Designing a minibinder against a Tll0287-like domain

The binder covers a surface where the target's helices present a hydrophobic patch, bordered by charged residues, short strands and loops. The target is a Tll0287-like domain-containing protein from Pseudomonadota, possibly one domain of it, and the binder is a 63-residue helical miniprotein. Every structure and outcome here is a computed prediction, not an assay result.

Target sequence: MTKKASFITAIIACLPLTPALSANLDTHSKEGVDIIKKFSDTLKGELQSAMKSGGPINAVGVCNIKMPELTSSASSGAWTVSRTSLKLRNPKNKPDTWELKTLKMFEEKKAEGTPADKLAYAEVLDVDGKKVFRIMKAIPTGEVCMNCHGPALNPEVSKKLYELYPDDKARGFNIDDIRGAFSLKKQL

Starting binder: MTSQEKVFAFFDEMMEKDLSSREIRKEFKKYLKRNATSEEERKEMKRYKNDYIAVQDIWFFNN

The two are predicted to dock like this:
């Protein structure tokens, strides 16, 4: 009578990683991380330039004008670059099914003790018979505003942000909470 | 330099360093101690830091 003591080595649906497949995953992941870094550095530089030109109000306006082009430029070739979050300010960043599952896994790993800035996940998916590489990298709250509301801001900045984002749900973060993630796809 | 200019100079300096959020917060506390000339300026600089970070969140998430 076999009550399967199961050991089961996780050889499930996906084939075991061969050295060649594992190397390809590592190569795509490294490329994706480099794109994330380049995009992040570009955003920081453009933000600083806009802040110097006319302060916070100007920088919000410049973001609305430039962000589509900056995102498109980062999404060159076979790559698509986006951001997503469980707590949205902009509904366009709503996670898809894979992103939602990955964000929940990041929350679980963080609860188990992994720092938010160490959370990344990548895999190759089969979407309608085509291979797609996906990678997500968590963004900890400490690189974004923990208190972006009310009397913590200058009054004119607070007023402008409420005008632009009246339904803002991005609240209640502490340092090292997961603010969201970079989400990249590469058509293979 | 105005309080705002001091804070923007701080972030210009931090951009060139690959620092964690905890490290940046620690550096800002030191920067306040060295560069704020009164308790009022210290409060103003903290408020401009919050403005900067709020706009940075919009840039990173457009959220």
């Amino acid at each position: 009578m076999t009550k399967k003591a199961s050991f089961i080595t996780a050889i499930i649906a996906c084939l075991p990683l061969t050295p060649a497949l594992s190397a390809n995953l590592d190569t795509h992941s490294k490329e994706g991380v480099d794109i994330i870094k380049k995009f992040s550095d570009t955003l920081k530089g453009e933000l600083q330039s806009a802040m110097k030109s006319g302060g916070p109000i100007n920088a919000v306006g410049v973001c609305n004008i430039k962000m589509p082009e900056l995102t498109s430029s980062a999404s060159s070739g076979a790559w698509t670059v986006s951001r997503t979050s469980l707590k949205l300010r902009n509904p366009k960043n709503k996670p898809d099914t894979w992103e939602l599952k990955t964000l929940k896994m990041f929350e679980e790993k963080k609860a188990e003790g992994t720092p938010a800035d160490k959370l990344a996940y990548a895999e190759v998916l089969d979407v309608d018979g085509k291979k797609v590489f996906r990678i997500m990298k968590a963004i900890p709250t400490g690189e974004v505003c923990m208190n972006c509301h009310g009397p913590a801001l200058n009054p004119e900045v607070s007023k402008k942000l409420y005008e632009l984002y009246p339904d803002d749900k991005a609240r209640g973060f502490n340092i090292d909470d997961i603010r969201g993630a970079f989400s990249l796809k590469k058509q293979l | 330099m105005t309080s705002q200019e001091k804070v923007f100079a701080f972030f210009d300096e931090m951009m060139e360093k690959d620092l964690s959020s905890r490290e940046i917060r620690k550096e800002f506390k030191k920067y306040l101690k060295r560069n704020a000339t009164s308790e009022e300026e210290r409060k103003e600089m903290k408020r401009y830091k919050n403005d900067y970070i709020a706009v940075q969140d919009i840039w990173f998430f457009n959220n």

Each candidate is compared with the baseline, the best design so far. Substituted residues belong to the binder, and the partners they touch belong to the target.

1. Problem: F60 packs against S40, L43, K44 and F182, while N62 only grazes the target. What does F60M+N62G do? Solution: It is predicted to improve binding and becomes the baseline. M60 retains L43, F182 and a backbone hydrogen bond to R83, and the G62 backbone bonds to N90 and Y165. Flexibility at either position may help the binder's tail settle.

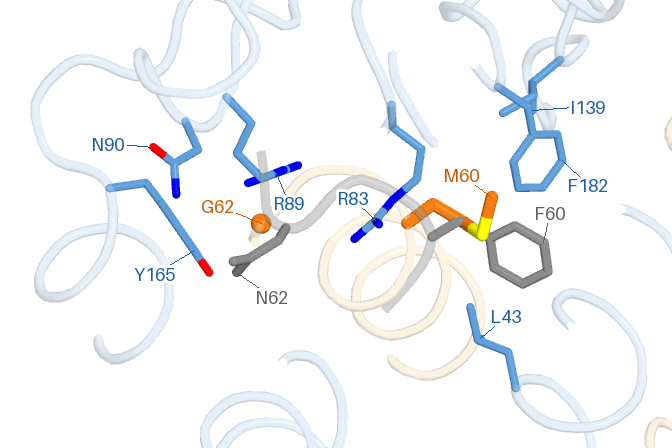
F60M+N62G near target L43, R83, N90 and F182, with old side chains gray, new ones orange and target residues blue. Only one of the repeated predictions is pictured each time, with dashes for its possible hydrogen bonds; the text goes by what most predictions agree on, which may be fewer bonds.

2. Problem: M15 rests on K44 and Q48, and S21 on I175. How does M15L+S21P fare? Solution: Computed binding goes up, and both substitutions carry forward. L15 keeps the same partners, while P21 adds P140, T141 and G142. Proline suits the start of a helix and packs more widely here, a plausible but unisolated contribution.

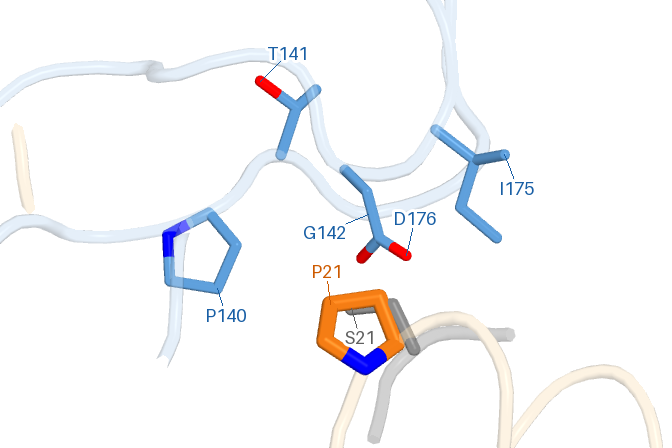
S21P beside target P140, T141, G142 and I175.

3. Problem: R25 and K49 both form salt bridges with E143, and R25 also touches I175. What follows from R25Y+K49T? Solution: Predicted affinity decreases, so the baseline stands. Both new residues pack on V144, and Y25 keeps I175, but neither pairs with E143. Extra packing probably cannot replace positive charge beside this acidic residue.

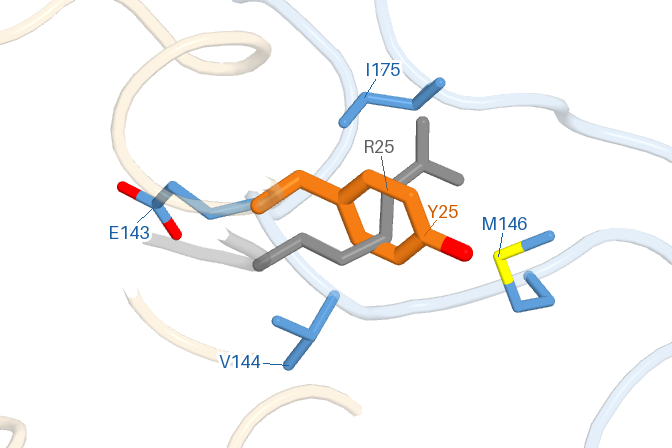
R25Y near target E143, V144 and I175.

4. Problem: I53 lies on G142 and V144, and the binder's N63 touches target C63 and hydrogen-bonds to N64. What about I53L+N63H? Solution: Predicted binding is essentially unchanged, and neither substitution is kept. L53 moves onto E143, while H63 preserves the hydrogen bond and adds M67. Both positions may tolerate similar chemistry, or their effects may cancel.

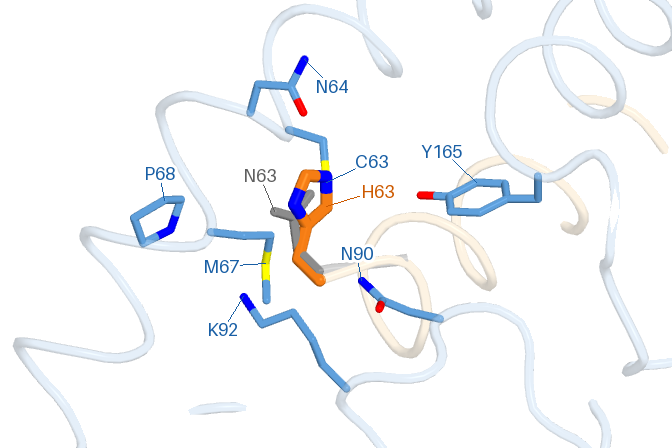
N63H near target C63, N64 and M67.

5. Problem: D51 hydrogen-bonds to N154 and packs on P56 and V157, while V55 sits against M51, P56, A59 and V60. Where does D51N+V55M lead? Solution: This candidate is expected to be a weaker binder and is set aside. N51 packs only on L153, and M55 adds L47. The lost hydrogen bonds need not be the cause, since the longer methionine could crowd a site that fits valine.

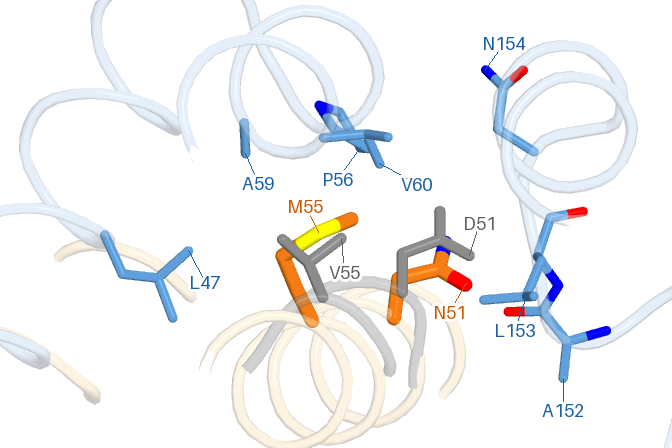
D51N+V55M among target L47, P56, A59, V60 and N154.

6. Problem: V55 occupies that same site, Q56 touches L47, and W59 spans residues including L47, V62, C63 and M67 while hydrogen-bonding to the A59 backbone. What does V55A+Q56Y+W59F bring? Solution: It brings a large predicted loss and is discarded. A55 hardly reaches the target, Y56 adds K44, and F59 loses M67 and the hydrogen bond, which phenylalanine's ring cannot donate. Shrinking two hydrophobic residues together may leave the patch underfilled.

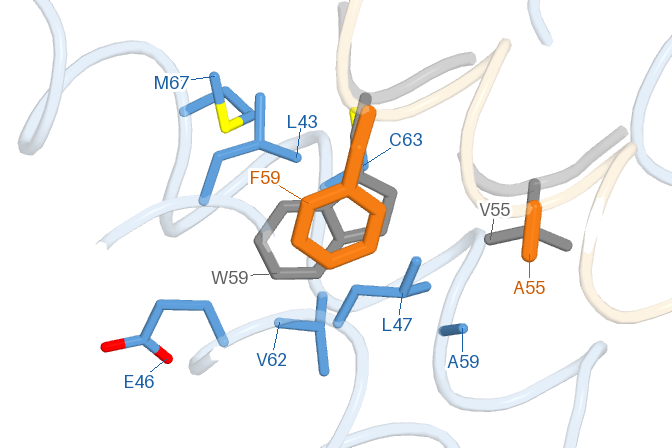
V55A and W59F near target L47, A59, V62 and M67.

7. Problem: R22 pairs with D176, N50 bonds to the A152 backbone, and M60 packs on L43, R83, I139 and F182. How does R22V+N50H+M60Q compare? Solution: Computed binding goes down sharply, leaving the baseline in place. The binder shifts, V22 and H50 make no lasting contact, and Q60 bonds to the P140 backbone. A polar amide may suit the hydrophobic site poorly, but three attachments change at once.

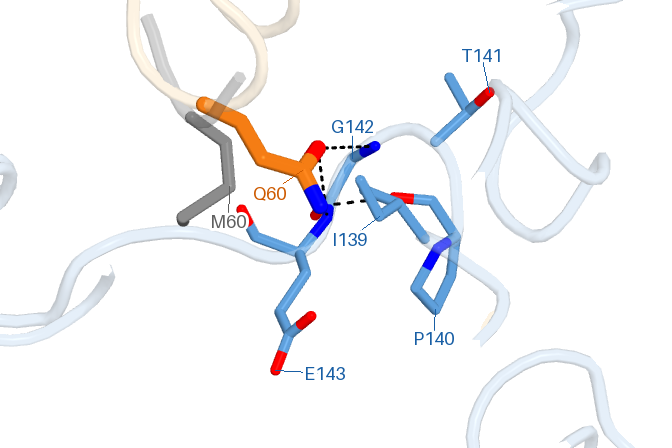
M60Q near target I139, P140 and T141, with the old binder overlaid on the new pose.

8. Problem: F8 packs on M51 and K52, D51 bonds to N154, and F61 touches R83, S85, I139, R179 and G180. What comes of F8Y+D51A+F61S? Solution: Predicted affinity increases, making this the baseline. Y8 keeps its packing and adds a hydrogen bond to the M51 backbone, A51 makes little contact, and S61 packs only on R179. Tyrosine's hydroxyl may help, as may shedding a charge or a bulky ring. The N154 bonds appear dispensable.

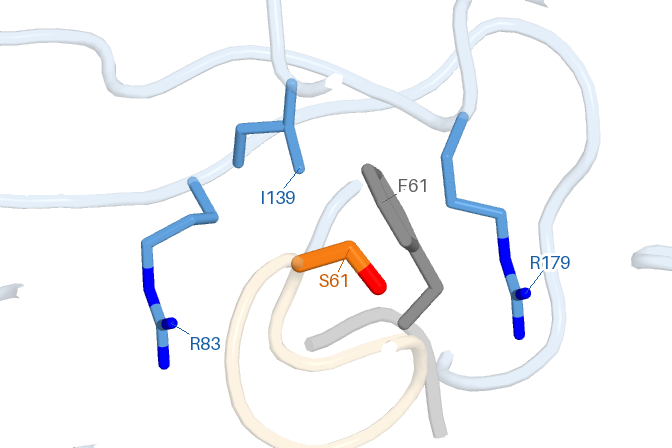
F61S near target R83, I139 and R179, with the old binder overlaid on the new pose.

9. Problem: L15 touches K44, while K49 forms a salt bridge and a hydrogen bond with E143. What is the effect of L15Y+K49L? Solution: It is predicted to impair binding and is dropped. Y15 still touches K44, but L49 trades E143 for V144, and the binder's D18 loses its salt bridge with K37. As with K49T, removing the positive charge is a likely cost.

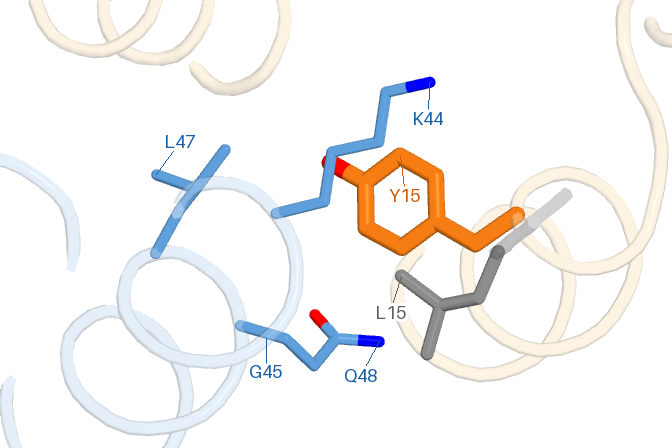
L15Y near target K44, L47 and Q48.

10. Problem: A54 touches L153, and W59 covers E46, L47, V62, C63 and M67 and bonds to the A59 backbone. How does A54V+W59F do? Solution: The result is a predicted loss, and the baseline stays. V54 packs on V144 instead, while F59 gives up V62, M67 and the A59 bond. Either the smaller ring or a branched valine, less comfortable in a helix than alanine, could be responsible.

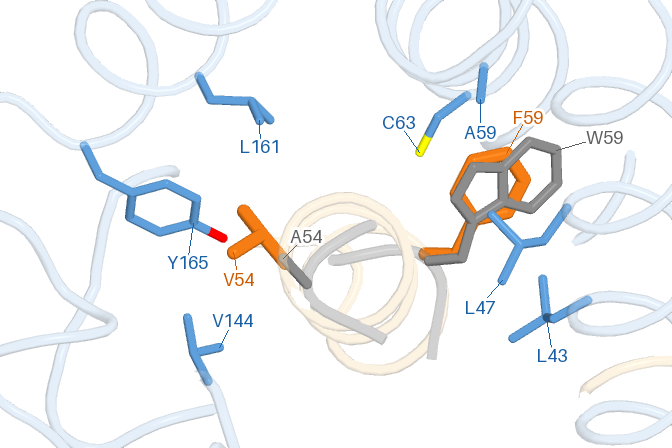
A54V+W59F near target L47, A59, C63 and V144.

11. Problem: Y8 packs on M51 and K52 and bonds to Q48 and M51, whereas F11 just brushes Q48. What happens with Y8R+F11Y? Solution: This candidate is expected to be a much weaker binder and is not retained. R8 scarcely touches M51 and K52, and Y11 has no stable partner. Losing the ring while placing positive charge near K52 probably hurts, though F11Y might also disturb the binder's own packing.

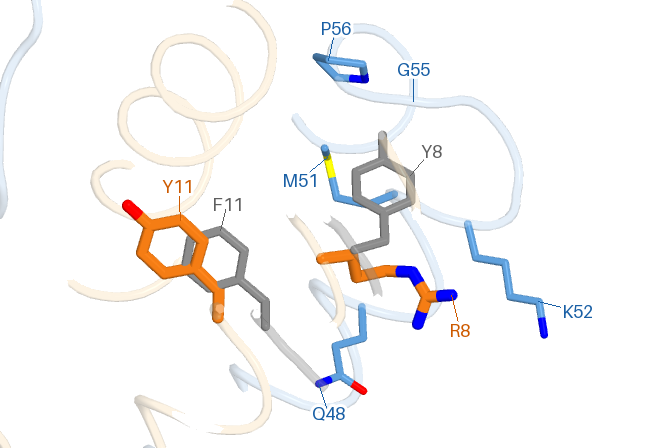
Y8R+F11Y near target Q48, M51 and K52.

12. Problem: Y8 holds those same contacts, and M60 now lies against S40, L43 and K44. Where does Y8Q+M60Q land? Solution: Computed binding goes down, so neither substitution carries forward. Q8 loses M51 but keeps Q48 and K52, while Q60 retains its neighbors and gains hydrogen bonds to S40. Those bonds seem insufficient to repay making two largely hydrophobic side chains polar.

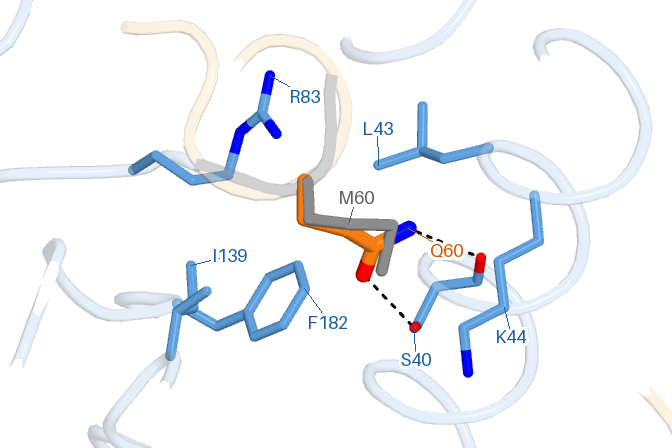
M60Q near target S40, L43 and K44.

13. Problem: K26 has no regular target partner, A54 touches L153, and W59 lies across the hydrophobic patch. What does K26A+A54V+W59F yield? Solution: Predicted affinity decreases, and the baseline remains. A26 makes no lasting contact either, and V54 and F59 repeat their contacts from candidate 10. That shared pair probably explains the loss, which K26A does not rescue.

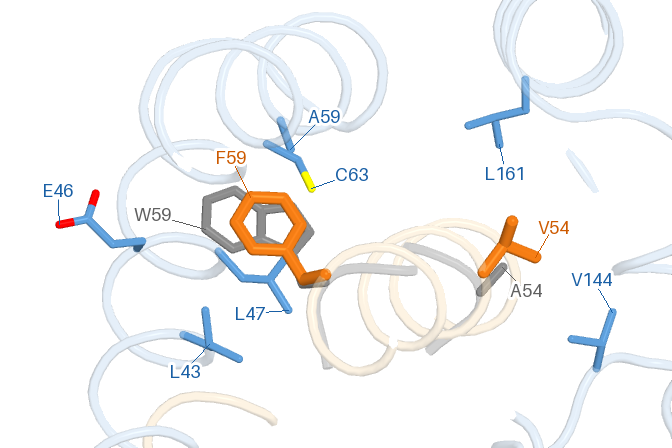
A54V and W59F near target L47, C63 and V144.

14. Problem: R25 touches E143 and I175, Y52 packs on L47, Q48 and M51 and bonds to Q48, and M60 meets S40, L43 and K44. What of R25M+Y52L+M60L? Solution: It is predicted to impair binding severely and is discarded. The binder moves, M25 keeps only E143, L52 keeps only M51, and L60 loses S40 and the backbone bond to R83. Shape may matter beyond hydrophobicity, although no single substitution can be blamed.

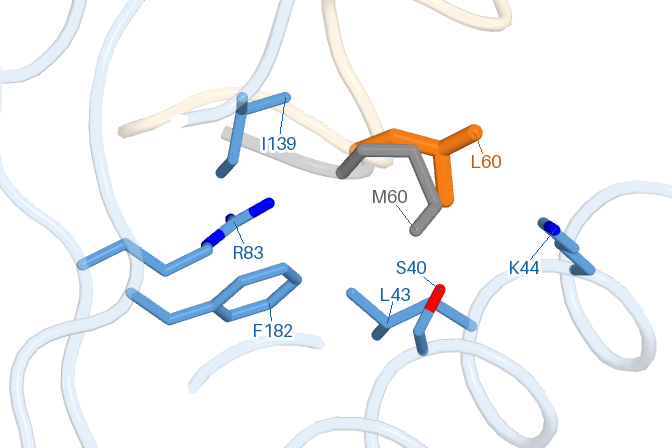
M60L near target S40, L43, K44 and R83.

15. Problem: The binder's E44 has no steady partner, Q56 touches L47, and W59 packs on the patch and bonds to A59. What results from E44D+Q56Y+W59F? Solution: Computed binding stays about level, and the baseline is kept. D44 remains unengaged, Y56 adds K44, and F59 again loses V62, M67 and the bond. Tyrosine may compensate, or W59F may cost little by itself. This points toward V55A in candidate 6 and A54V in candidates 10 and 13, without isolating either.

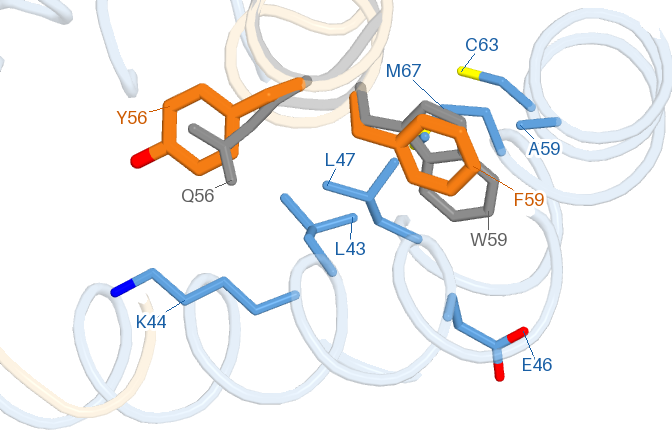
Q56Y+W59F near target K44, L47, A59 and M67.

The best design is candidate 8, which carries F8Y+M15L+S21P+D51A+F60M+F61S+N62G. It is expected to be a much stronger binder than the starting design, and its interface is predicted with confidence.

Final binder: MTSQEKVYAFFDEMLEKDLSPREIRKEFKKYLKRNATSEEERKEMKRYKNAYIAVQDIWMSGN

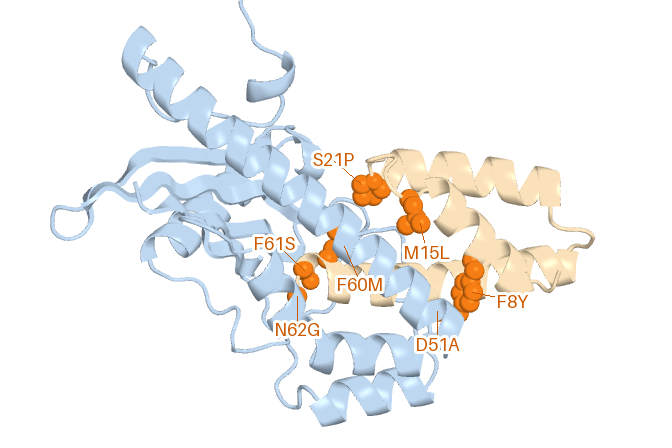
The final complex, with the target pale blue, the binder pale orange and side chains that differ from the start as orange spheres.

What does this target want? The predictions favor a hydrophobic face on the binder's third helix: aromatic Y52 against target L47 and M51, compact V55 against P56, A59 and V60, a large ring at 59, and flexible M60 beside L43. Tryptophan covers more at 59, though phenylalanine is tolerated in one combination. Around this core, they favor binder Y8 on target M51 and K52, P21 on the P140 to G142 stretch, and positive charge at 49, and perhaps 25, facing E143. Binder D12 and D57 form salt bridges with target K52 and R179 but are never varied. Small residues suit binder positions 51, 54, 61 and 62.

The predictions disfavor candidates that remove the ring at 8 or 52, resize V55, put valine at 54, place glutamine or leucine at 60, or neutralize K49. Because substitutions always come in groups, each of these preferences is an inference.